# Shaping a Minibinder for a Nitroreductase Family Oxidoreductase

The target is a nitroreductase family deazaflavin-dependent oxidoreductase from a Chloroflexota bacterium. The structures below are computed, and each reported effect rests on how a structure prediction model rated the interface, not on a laboratory measurement.

Target sequence: MAGTTKRPSRFWRVVFRIQYRWLRLIDPLVRRMWRRGGMGNVQELRVAGRSSGRPRSVLLGVLRTNGRRYLGHPNGDVAWTRNLEAAGSAELVAAGGLPERVRVQRLPEGDERTQAILATNQQLFPGNLVYRMARSHIFAVGVFFRIDPDDARSGAPAGAETPPAAGAPTADGAEQASA

Starting binder, a 65-residue minibinder: DDDDDDDEKIEEVVFLIQRAYTKEIVYMHLKKNGFLSGISPEELEKIFEKVFEKFLKKFLKKFEK

Here is the predicted structure of the unmutated complex.
Amino acid sequence: MAGTTKRPSRFWRVVFRIQYRWLRLIDPLVRRMWRRGGMGNVQELRVAGRSSGRPRSVLLGVLRTNGRRYLGHPNGDVAWTRNLEAAGSAELVAAGGLPERVRVQRLPEGDERTQAILATNQQLFPGNLVYRMARSHIFAVGVFFRIDPDDARSGAPAGAETPPAAGAPTADGAEQASA
Amino acid sequence: DDDDDDDEKIEEVVFLIQRAYTKEIVYMHLKKNGFLSGISPEELEKIFEKVFEKFLKKFLKKFEK
Repeated sequence: MAGTTKRPSRFWRVVFRIQYRWLRLIDPLVRRMWRRGGMGNVQELRVAGRSSGRPRSVLLGVLRTNGRRYLGHPNGDVAWTRNLEAAGSAELVAAGGLPERVRVQRLPEGDERTQAILATNQQLFPGNLVYRMARSHIFAVGVFFRIDPDDARSGAPAGAETPPAAGAPTADGAEQASA
Repeated sequence: DDDDDDDEKIEEVVFLIQRAYTKEIVYMHLKKNGFLSGISPEELEKIFEKVFEKFLKKFLKKFEK
């Protein structure tokens, strides 16, 4: 339990908000490069919009630790985290792969959330460094989810519901409507 | 701390983060297309600066209009 400092920062809150807008603007270029061969741990999250019900898409890093997969955002709730929590399920698509249906659950305070936050070291540079510098802010306000295979779509028989892996978020999670 | 000083620091950090992202994107593109051999560090930096300037212009136009 020692070593976890929770200290929200107005500086990092504003930095991450502006960074989110930058990443939204360049998202079409990033998607083009991602489709050509992937980008580290980045996958596409497809989730129903909370109010519209229509599919929304965002590129996120998938965090992997302790045999499980996670998604997160460093700055409190944004559109994709609210949509994901409301839906409870989504699809993940690896570059060049088929959609995987997943169940999600928001992580409460505790050791599992701590390990998911530390797994952000897996993010592509410079996100991994930025998350390390903002670590106490992320411990205070970061929003993280555990990803499990959905029984109906995972192909596993009943009773094999433990997810095998965890993942990392990108620097943001700007939700983009499918073009 | 003065609010103006905080704003300047925030802008600097965001620009540094974006410059680092742009450099990574340019590097991955050059690597995927086999152009990394024979590029001097100075030439690579010039390519990065041109790409980053293009992103910055798009960012500023989006907020000015």

## Pro126, Trp22 and Their Neighbors

The first candidate carried Y21K + K32N, both in helix 1. Judged against the starting design, which served as the first reference, this variant's predicted hold on the target was looser. In the reference, the binder's Tyr21 lay against target Pro126, while Lys32 made only light contact with target Met33, Arg36, Gly37 and Gly38. The variant's own pose was too uncertain to read new contacts from. Lysine probably suits the spot beside proline less well, since it replaces an aromatic ring with a charged chain. The reference stayed as it was.

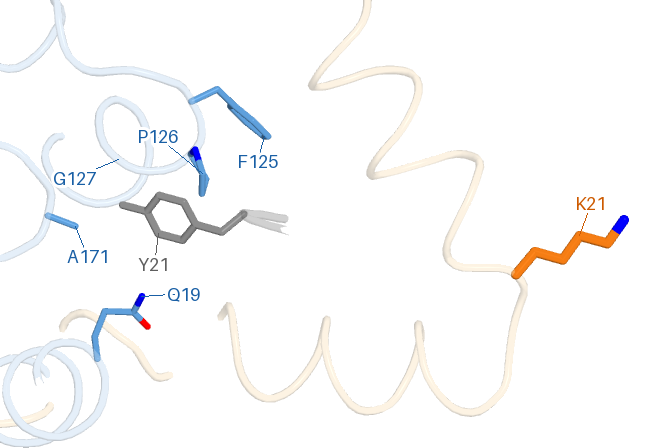
Close-up of Y21K, laid onto the earlier design's pose, with the old side chain in gray, the new one in orange and target residues Gln19, Phe125, Pro126, Gly127 and Ala171 in blue. Dashes in these pictures mark polar contacts in a single prediction; the text counts only contacts that most of the models share.

The next candidate combined K9R + Q18R in helix 1 with F59W in helix 2. With these three mutations, binding was expected to decrease relative to the reference. Binder Lys9 had lightly touched target Phe11, Gln18 had rested on target Trp22, and Phe59 had covered target Trp22 and Leu25. No dependable contacts could be assigned to the replacements. Q18R may have hurt by adding positive charge opposite a target surface that already holds several arginines. None of the three was kept.

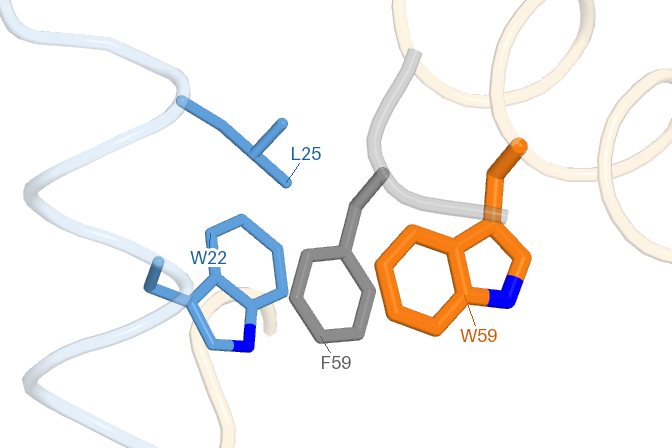
Close-up of F59W, laid onto the earlier design's pose, with target residues Trp22 and Leu25.

The third candidate was I17T + K32E + F55L, the first two in helix 1 and the last in helix 2. In terms of predicted binding, it was a step backward from the reference. Binder Ile17 had contacted target Gln19 and Val130, and Phe55 had spanned target Trp22, Ile26 and Leu29. Lys32 had only light contacts around target Met33 to Gly38. The prediction left the new arrangement unresolved. Leucine at position 55 stays hydrophobic but loses the broad ring, which may have cost cover over Trp22. The reference was unchanged.

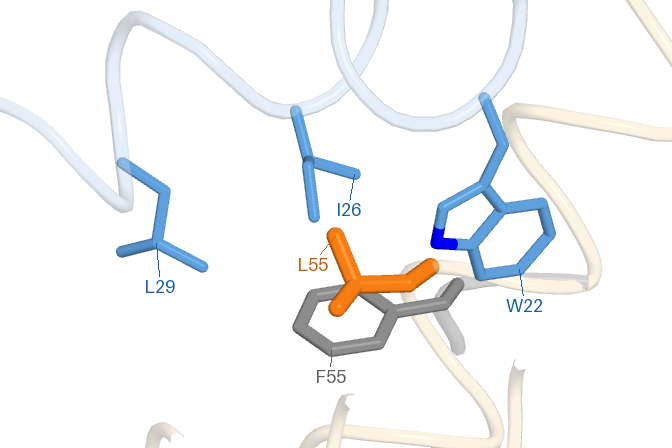
Close-up of F55L with target residues Trp22, Ile26 and Leu29.

A fourth candidate joined Q18F in helix 1 to L56M + F59Y in helix 2. On the prediction, I'd call this set a loser for binding the target. All three original residues touched target Trp22, and Phe59 also reached target Leu25, so the mutations fell together on one patch. What the new side chains touched could not be established. The hydroxyl that tyrosine adds at position 59 may sit poorly in such hydrophobic surroundings, though the trial does not separate it from the other two changes. The reference carried on unaltered.

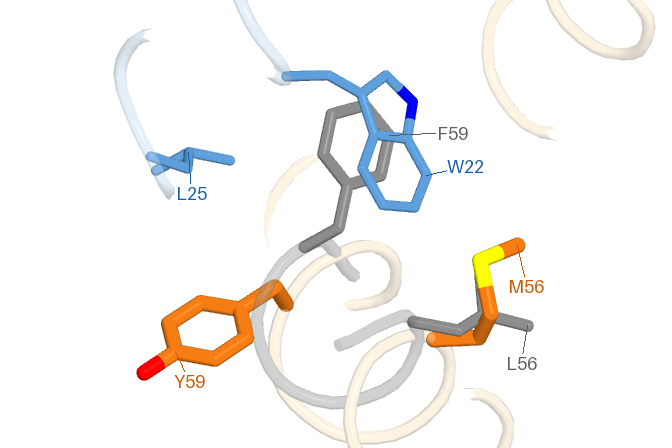
Close-up of L56M and F59Y, laid onto the earlier design's pose, with target residues Trp22 and Leu25.

The following candidate paired A20E in helix 1 with F59T in helix 2. Judged against the reference, the variant's modelled hold on the target was looser. Binder Ala20 had lain against target Pro126, and Phe59 against target Trp22 and Leu25. The contacts of Glu20 and Thr59 remained uncertain. Both mutations put a more polar side chain on a nonpolar contact, a likely reason for the decline. Neither was carried forward.

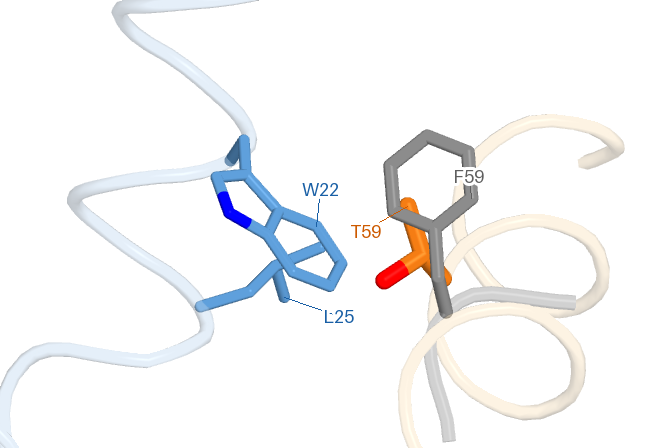
Close-up of F59T with target residues Trp22 and Leu25.

## The Val14 Face and the Arg21 End

V14I + I25M changed two hydrophobic residues of helix 1. Binding of this candidate was expected to decrease relative to the reference. Binder Val14 had contacted target Val15 and Ile18, and Ile25 had contacted target Met33. No trustworthy new contacts emerged. Isoleucine is larger than valine, so crowding at position 14 is one possible cause, but I25M cannot be excluded as another. The reference kept Val14 and Ile25.

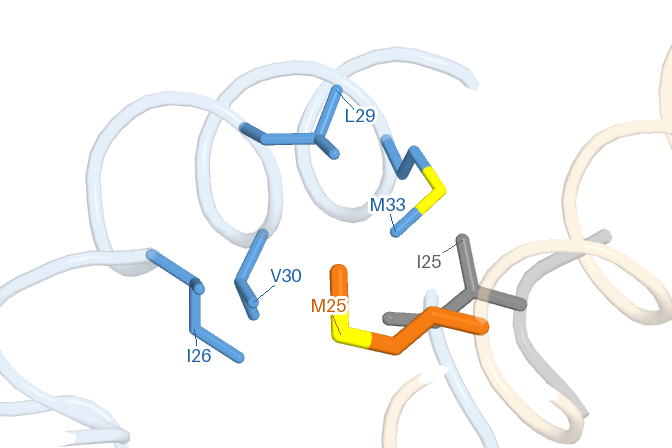
Close-up of I25M with target residues Ile26, Leu29, Val30 and Met33.

K9V + F63M came next, the first near the start of helix 1 and the second toward the end of helix 2. In terms of predicted binding, the pair was a step backward from the reference. Binder Lys9 had made slight contact with target Phe11, and Phe63 had lain against target Arg21. The model gave no clear view of Val9 or Met63, and the earlier contacts alone do not explain the loss. Both mutations were dropped.

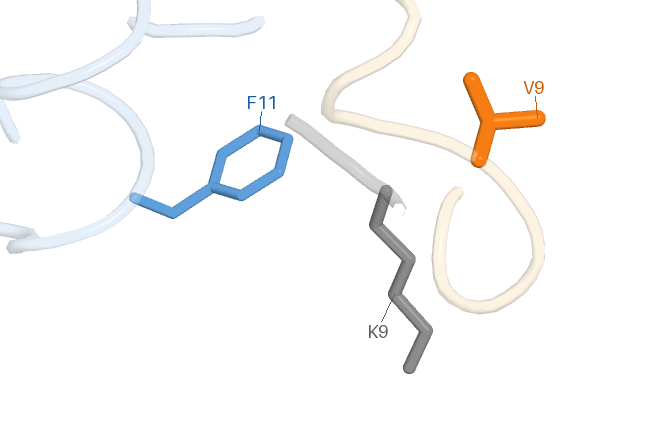
Close-up of K9V, laid onto the earlier design's pose, with target residue Phe11.

V14A + F63T returned to two of these positions, one in each helix. On the prediction, I'd call it a clear winner for binding the target, by a large margin. Ala14 still met target Val15 and Ile18, and Thr63 still met target Arg21. Elsewhere, binder Gln18 gained contact with target Gln19, and Glu24 with target Phe125, while Phe55 lost target Leu29. Both new side chains are smaller, which may have eased crowding, but the trial does not show how much each contributed. The two mutations were carried forward together as the new reference.

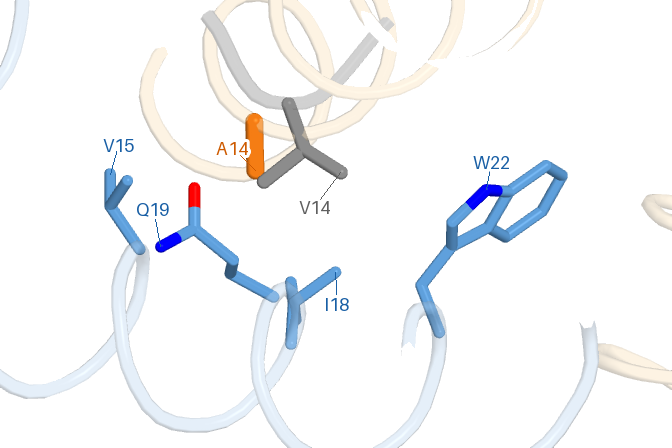
Close-up of V14A with target residues Val15, Ile18, Gln19 and Trp22.

## Around Trp22 and the Gly38 Loop

F52N + L56W altered two helix 2 residues. Judged against the new reference, the variant's predicted hold on the target was far looser. Binder Phe52 and Leu56 had both rested on target Trp22, and neither replacement could be placed with confidence. Asparagine is polar and has no aromatic ring, so it probably covers tryptophan less well than phenylalanine does. L56W may also have contributed. The reference remained in place.

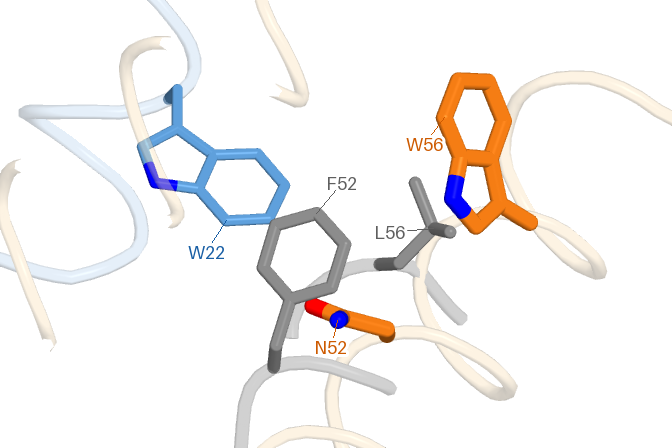
Close-up of F52N and L56W, laid onto the earlier design's pose, with target residue Trp22.

K32R in helix 1 was then tried with F55H in helix 2. Binding was expected to decrease relative to the reference. Here the new contacts were visible. Lys32 had packed against target Met33 and hydrogen-bonded to the backbone of Gly38; Arg32 bonded to the backbones of both Met33 and Gly38 and packed against Met33 and Gly37. His55 kept target Trp22 and Ile26 but lost Leu25. Binder Tyr21 gained target Leu23, while contacts from Ala14 to Val15, Phe15 to Trp22 and Gln18 to Gln19 disappeared. Histidine's smaller, more polar ring may have weakened the hydrophobic patch. Neither mutation was adopted.

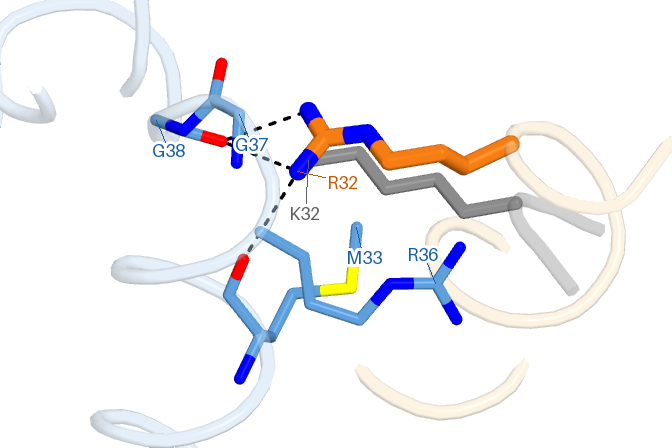
Close-up of K32R with target residues Met33, Arg36, Gly37 and Gly38.

Q18L + T22N changed two polar residues of helix 1. In terms of predicted binding, this was a step backward from the reference. Leu18 kept target Gln19 and added Val15 and Ile18, but lost Trp22. Thr22 had hydrogen-bonded to target Trp22; Asn22 bonded to both Gln19 and Trp22 and packed against Trp22. The binder's pose also shifted. Ile10 gained target Arg10, Ile17 gained Phe11 and Met28 gained Phe125, while Ala14 lost Ile18, Phe15 lost Trp22 and Glu24 lost Phe125. With so much rearranged, the contacts do not single out a cause. The reference kept Gln18 and Thr22.

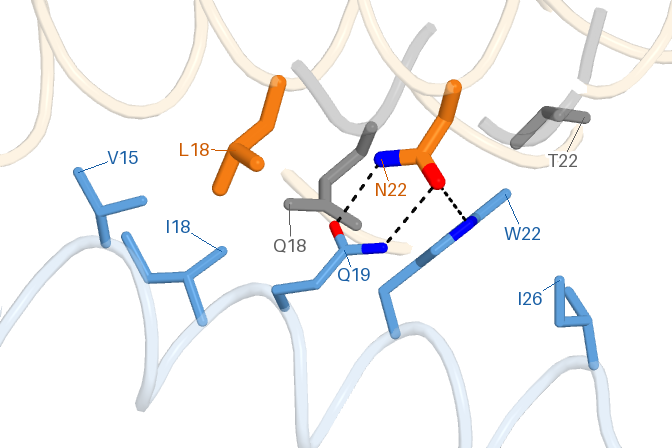
Close-up of Q18L and T22N with target residues Val15, Ile18, Gln19, Trp22 and Ile26.

## From Phe125 Across to Helix 2

E24W in helix 1 was joined by F59Y in helix 2. On the prediction, I'd call this candidate a decided loser for binding the target, far behind the reference. Glu24 had packed against target Phe125; Trp24 instead hydrogen-bonded to that residue's backbone and packed against Pro126. Tyr59 kept all of Phe59's contacts, with target Arg21, Trp22 and Leu25. The bulk of tryptophan may be awkward here, but the contacts do not account for so large a drop. Both mutations were discarded.

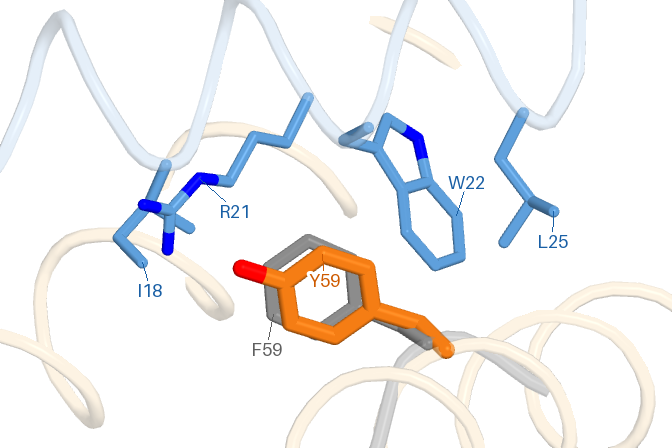
Close-up of F59Y with target residues Ile18, Arg21, Trp22 and Leu25.

Q18A + Y21A trimmed two helix 1 side chains to a single methyl group each. Judged against the reference, the variant's predicted hold on the target was far looser. Gln18 had contacted target Gln19 and Trp22, and Tyr21 had contacted target Gln19, Pro126 and Gly127. The altered interface was not resolved reliably. Alanine is too small to replace much of that contact, which probably explains at least part of the fall. The larger residues stayed in the reference.

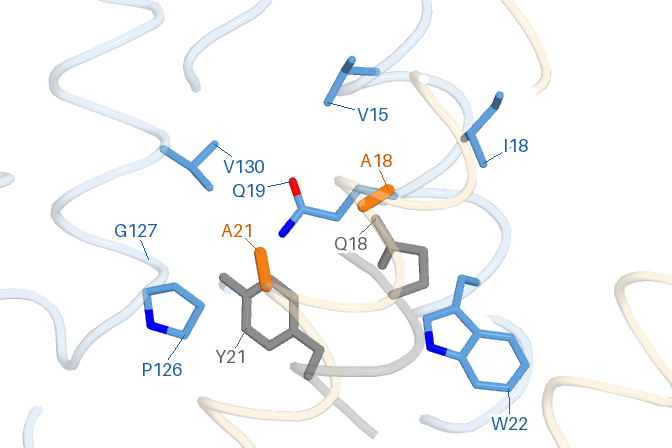
Close-up of Q18A and Y21A with target residues Val15, Ile18, Gln19, Trp22, Pro126, Gly127 and Val130.

Q18L appeared again, this time with F59V in helix 2. Binding was expected to decrease greatly relative to the reference. Gln18 had touched target Gln19 and Trp22, and Phe59 had covered target Arg21, Trp22 and Leu25. The new contacts could not be determined. Valine is hydrophobic but smaller than phenylalanine and not aromatic, so it probably covers less of Trp22. The reference was retained.

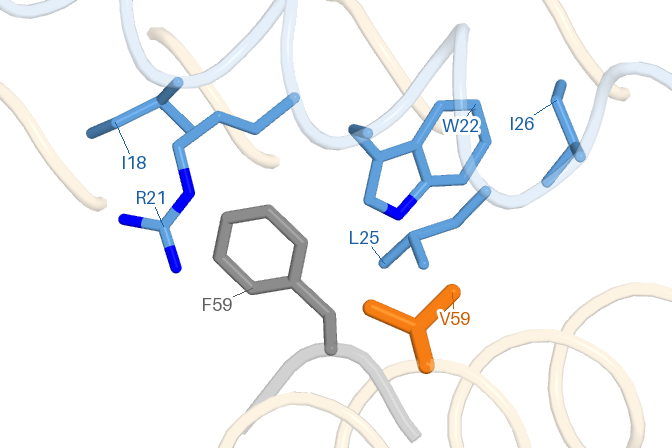
Close-up of F59V with target residues Ile18, Arg21, Trp22, Leu25 and Ile26.

I10L + F52Y made two conservative changes, one in each helix. In terms of predicted binding, the pair was a large step backward from the reference. Yet Leu10 kept target Phe11 and Val14, and Tyr52 kept target Trp22. Binder Phe59 even gained target Ile18, although Phe15 lost Trp22. These contacts do not explain the size of the loss. Ile10 and Phe52 therefore stayed.

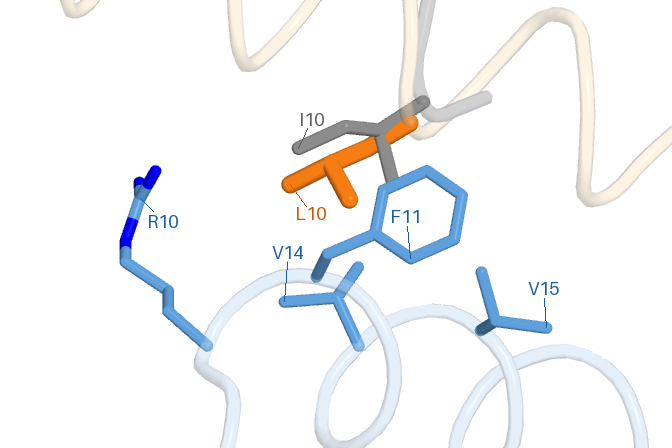
Close-up of I10L with target residues Arg10, Phe11, Val14 and Val15.

## The N-Terminal Tail and the Loops

D5L in the N-terminal tail was combined with E24Q + K32R in helix 1. On the prediction, I'd call this candidate a winner for binding the target. Asp5 had made no steady contact, and Leu5 only grazed target Arg10. Gln24 kept target Phe125 without glutamate's charge. Arg32 hydrogen-bonded to the backbones of target Met33 and Gly38 and packed against Met33 and Gly37, while binder Met28 gained target Met39. Arginine's greater capacity for hydrogen bonding may have helped, but no single mutation can claim the gain. All three joined V14A and F63T in the reference.

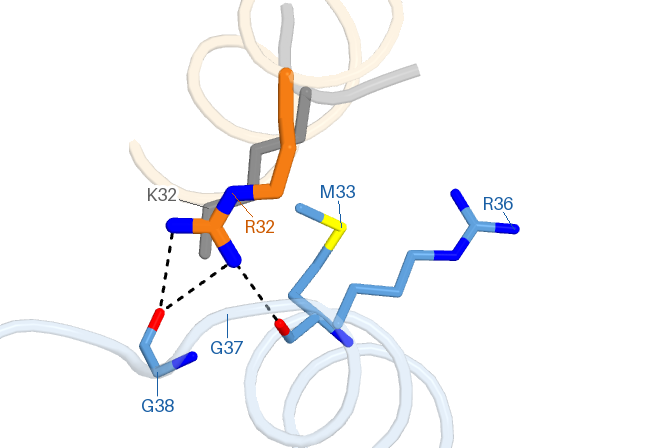
Close-up of K32R with target residues Met33, Arg36, Gly37 and Gly38.

D1N + D7N at the N-terminal end were tried with F55V in helix 2. Judged against the updated reference, the variant's predicted hold on the target was far looser. Asp1 had hydrogen-bonded to the backbone of target Arg10, and Asn1 had no steady contact. Asp7 had barely met Arg10, whereas Asn7 hydrogen-bonded to it. Val55 kept target Trp22, Leu25 and Ile26. Binder Ile17 gained target Val130, but Ala14 lost Val15 and Phe15 lost both Ile18 and Trp22. Removing two negative charges near an arginine may have contributed. None of the mutations was kept.

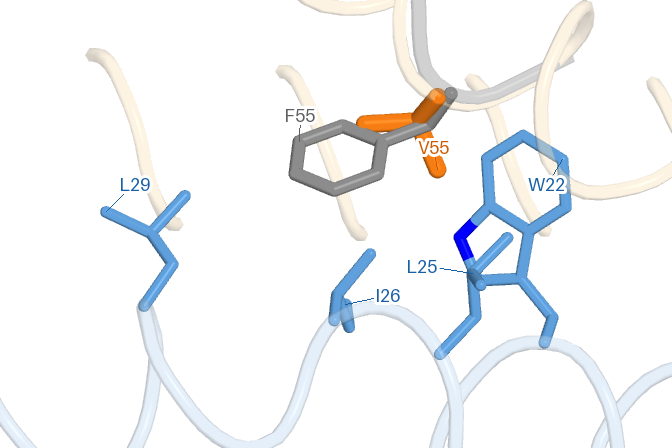
Close-up of F55V with target residues Trp22, Leu25, Ile26 and Leu29.

Y21F in helix 1 was paired with F55Y in helix 2. Binding was expected to stay about level with the reference. Tyr21 had hydrogen-bonded to target Gln19 and packed against Gln19, Pro126 and Gly127. Phe21 gave up the bond, kept Pro126 and added Leu23 and Ile26. Tyr55 preserved Phe55's contacts with target Trp22, Leu25 and Ile26. Binder Ile25 gained target Met39, while Thr63 lost its hydrogen bond to Arg21. The added hydrophobic contacts may have offset the lost bonds. With no predicted gain, the reference was left unchanged.

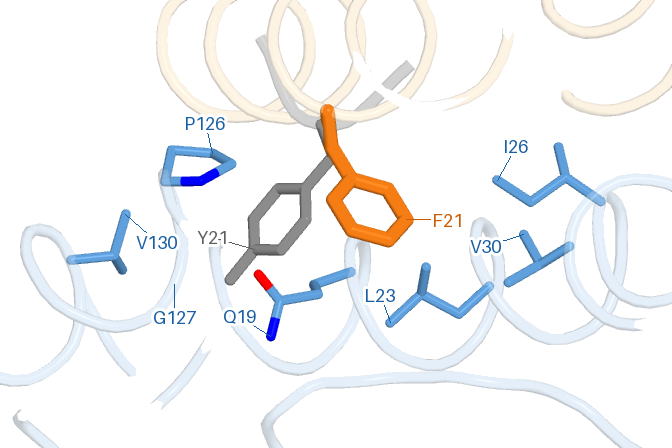
Close-up of Y21F with target residues Gln19, Leu23, Ile26, Val30, Pro126, Gly127 and Val130.

## The Complete Interface

The best design overall carries D5L + V14A + E24Q + K32R + F63T, and its hold on the target is predicted to be far firmer than the starting design's.

Final binder: DDDDLDDEKIEEVAFLIQRAYTKQIVYMHLKRNGFLSGISPEELEKIFEKVFEKFLKKFLKKTEK

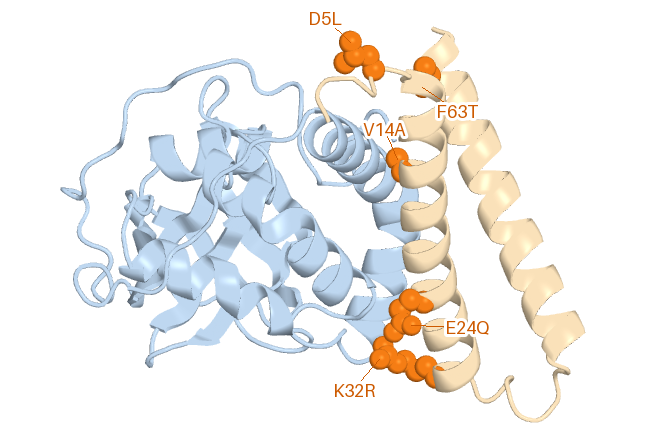
The whole final complex, with the target in pale blue, the binder in pale orange and the side chains that differ from the start shown as orange spheres.

## What This Target Wants from a Binder

The predictions favor a broad hydrophobic surface around target Trp22. On binder helix 2, Phe52, Phe55, Leu56 and Phe59 supply it. No replacement tried at 52, 56 or 59 accompanied a gain, so those residues are best kept, although every one was tested alongside other mutations. At 55, leucine, histidine and valine came with losses, while tyrosine came with a level result. A large aromatic ring therefore looks like the safest choice there.

On helix 1, position 14 favors a small side chain: alanine came with a large gain, isoleucine with a loss. Gln18 is worth keeping, since arginine, phenylalanine, leucine and alanine all appeared in weaker candidates. Position 21 seems to want an aromatic residue beside target Pro126. Phenylalanine appeared in a level result, but lysine and alanine in weaker ones.

At the edges, polar side chains have a place. Arg32 can hydrogen-bond to the backbones of target Met33 and Gly38, though it appeared in both a loss and a gain. Gln24 beside target Phe125 and Thr63 beside target Arg21 also belonged to improved sets, and Asp1 is worth keeping near target Arg10.

The predictions advise against polar replacements in the Trp22 patch, extra bulk at position 14 and tryptophan at position 24. Because mutations were always combined, these are preferences to test one at a time, not settled rules.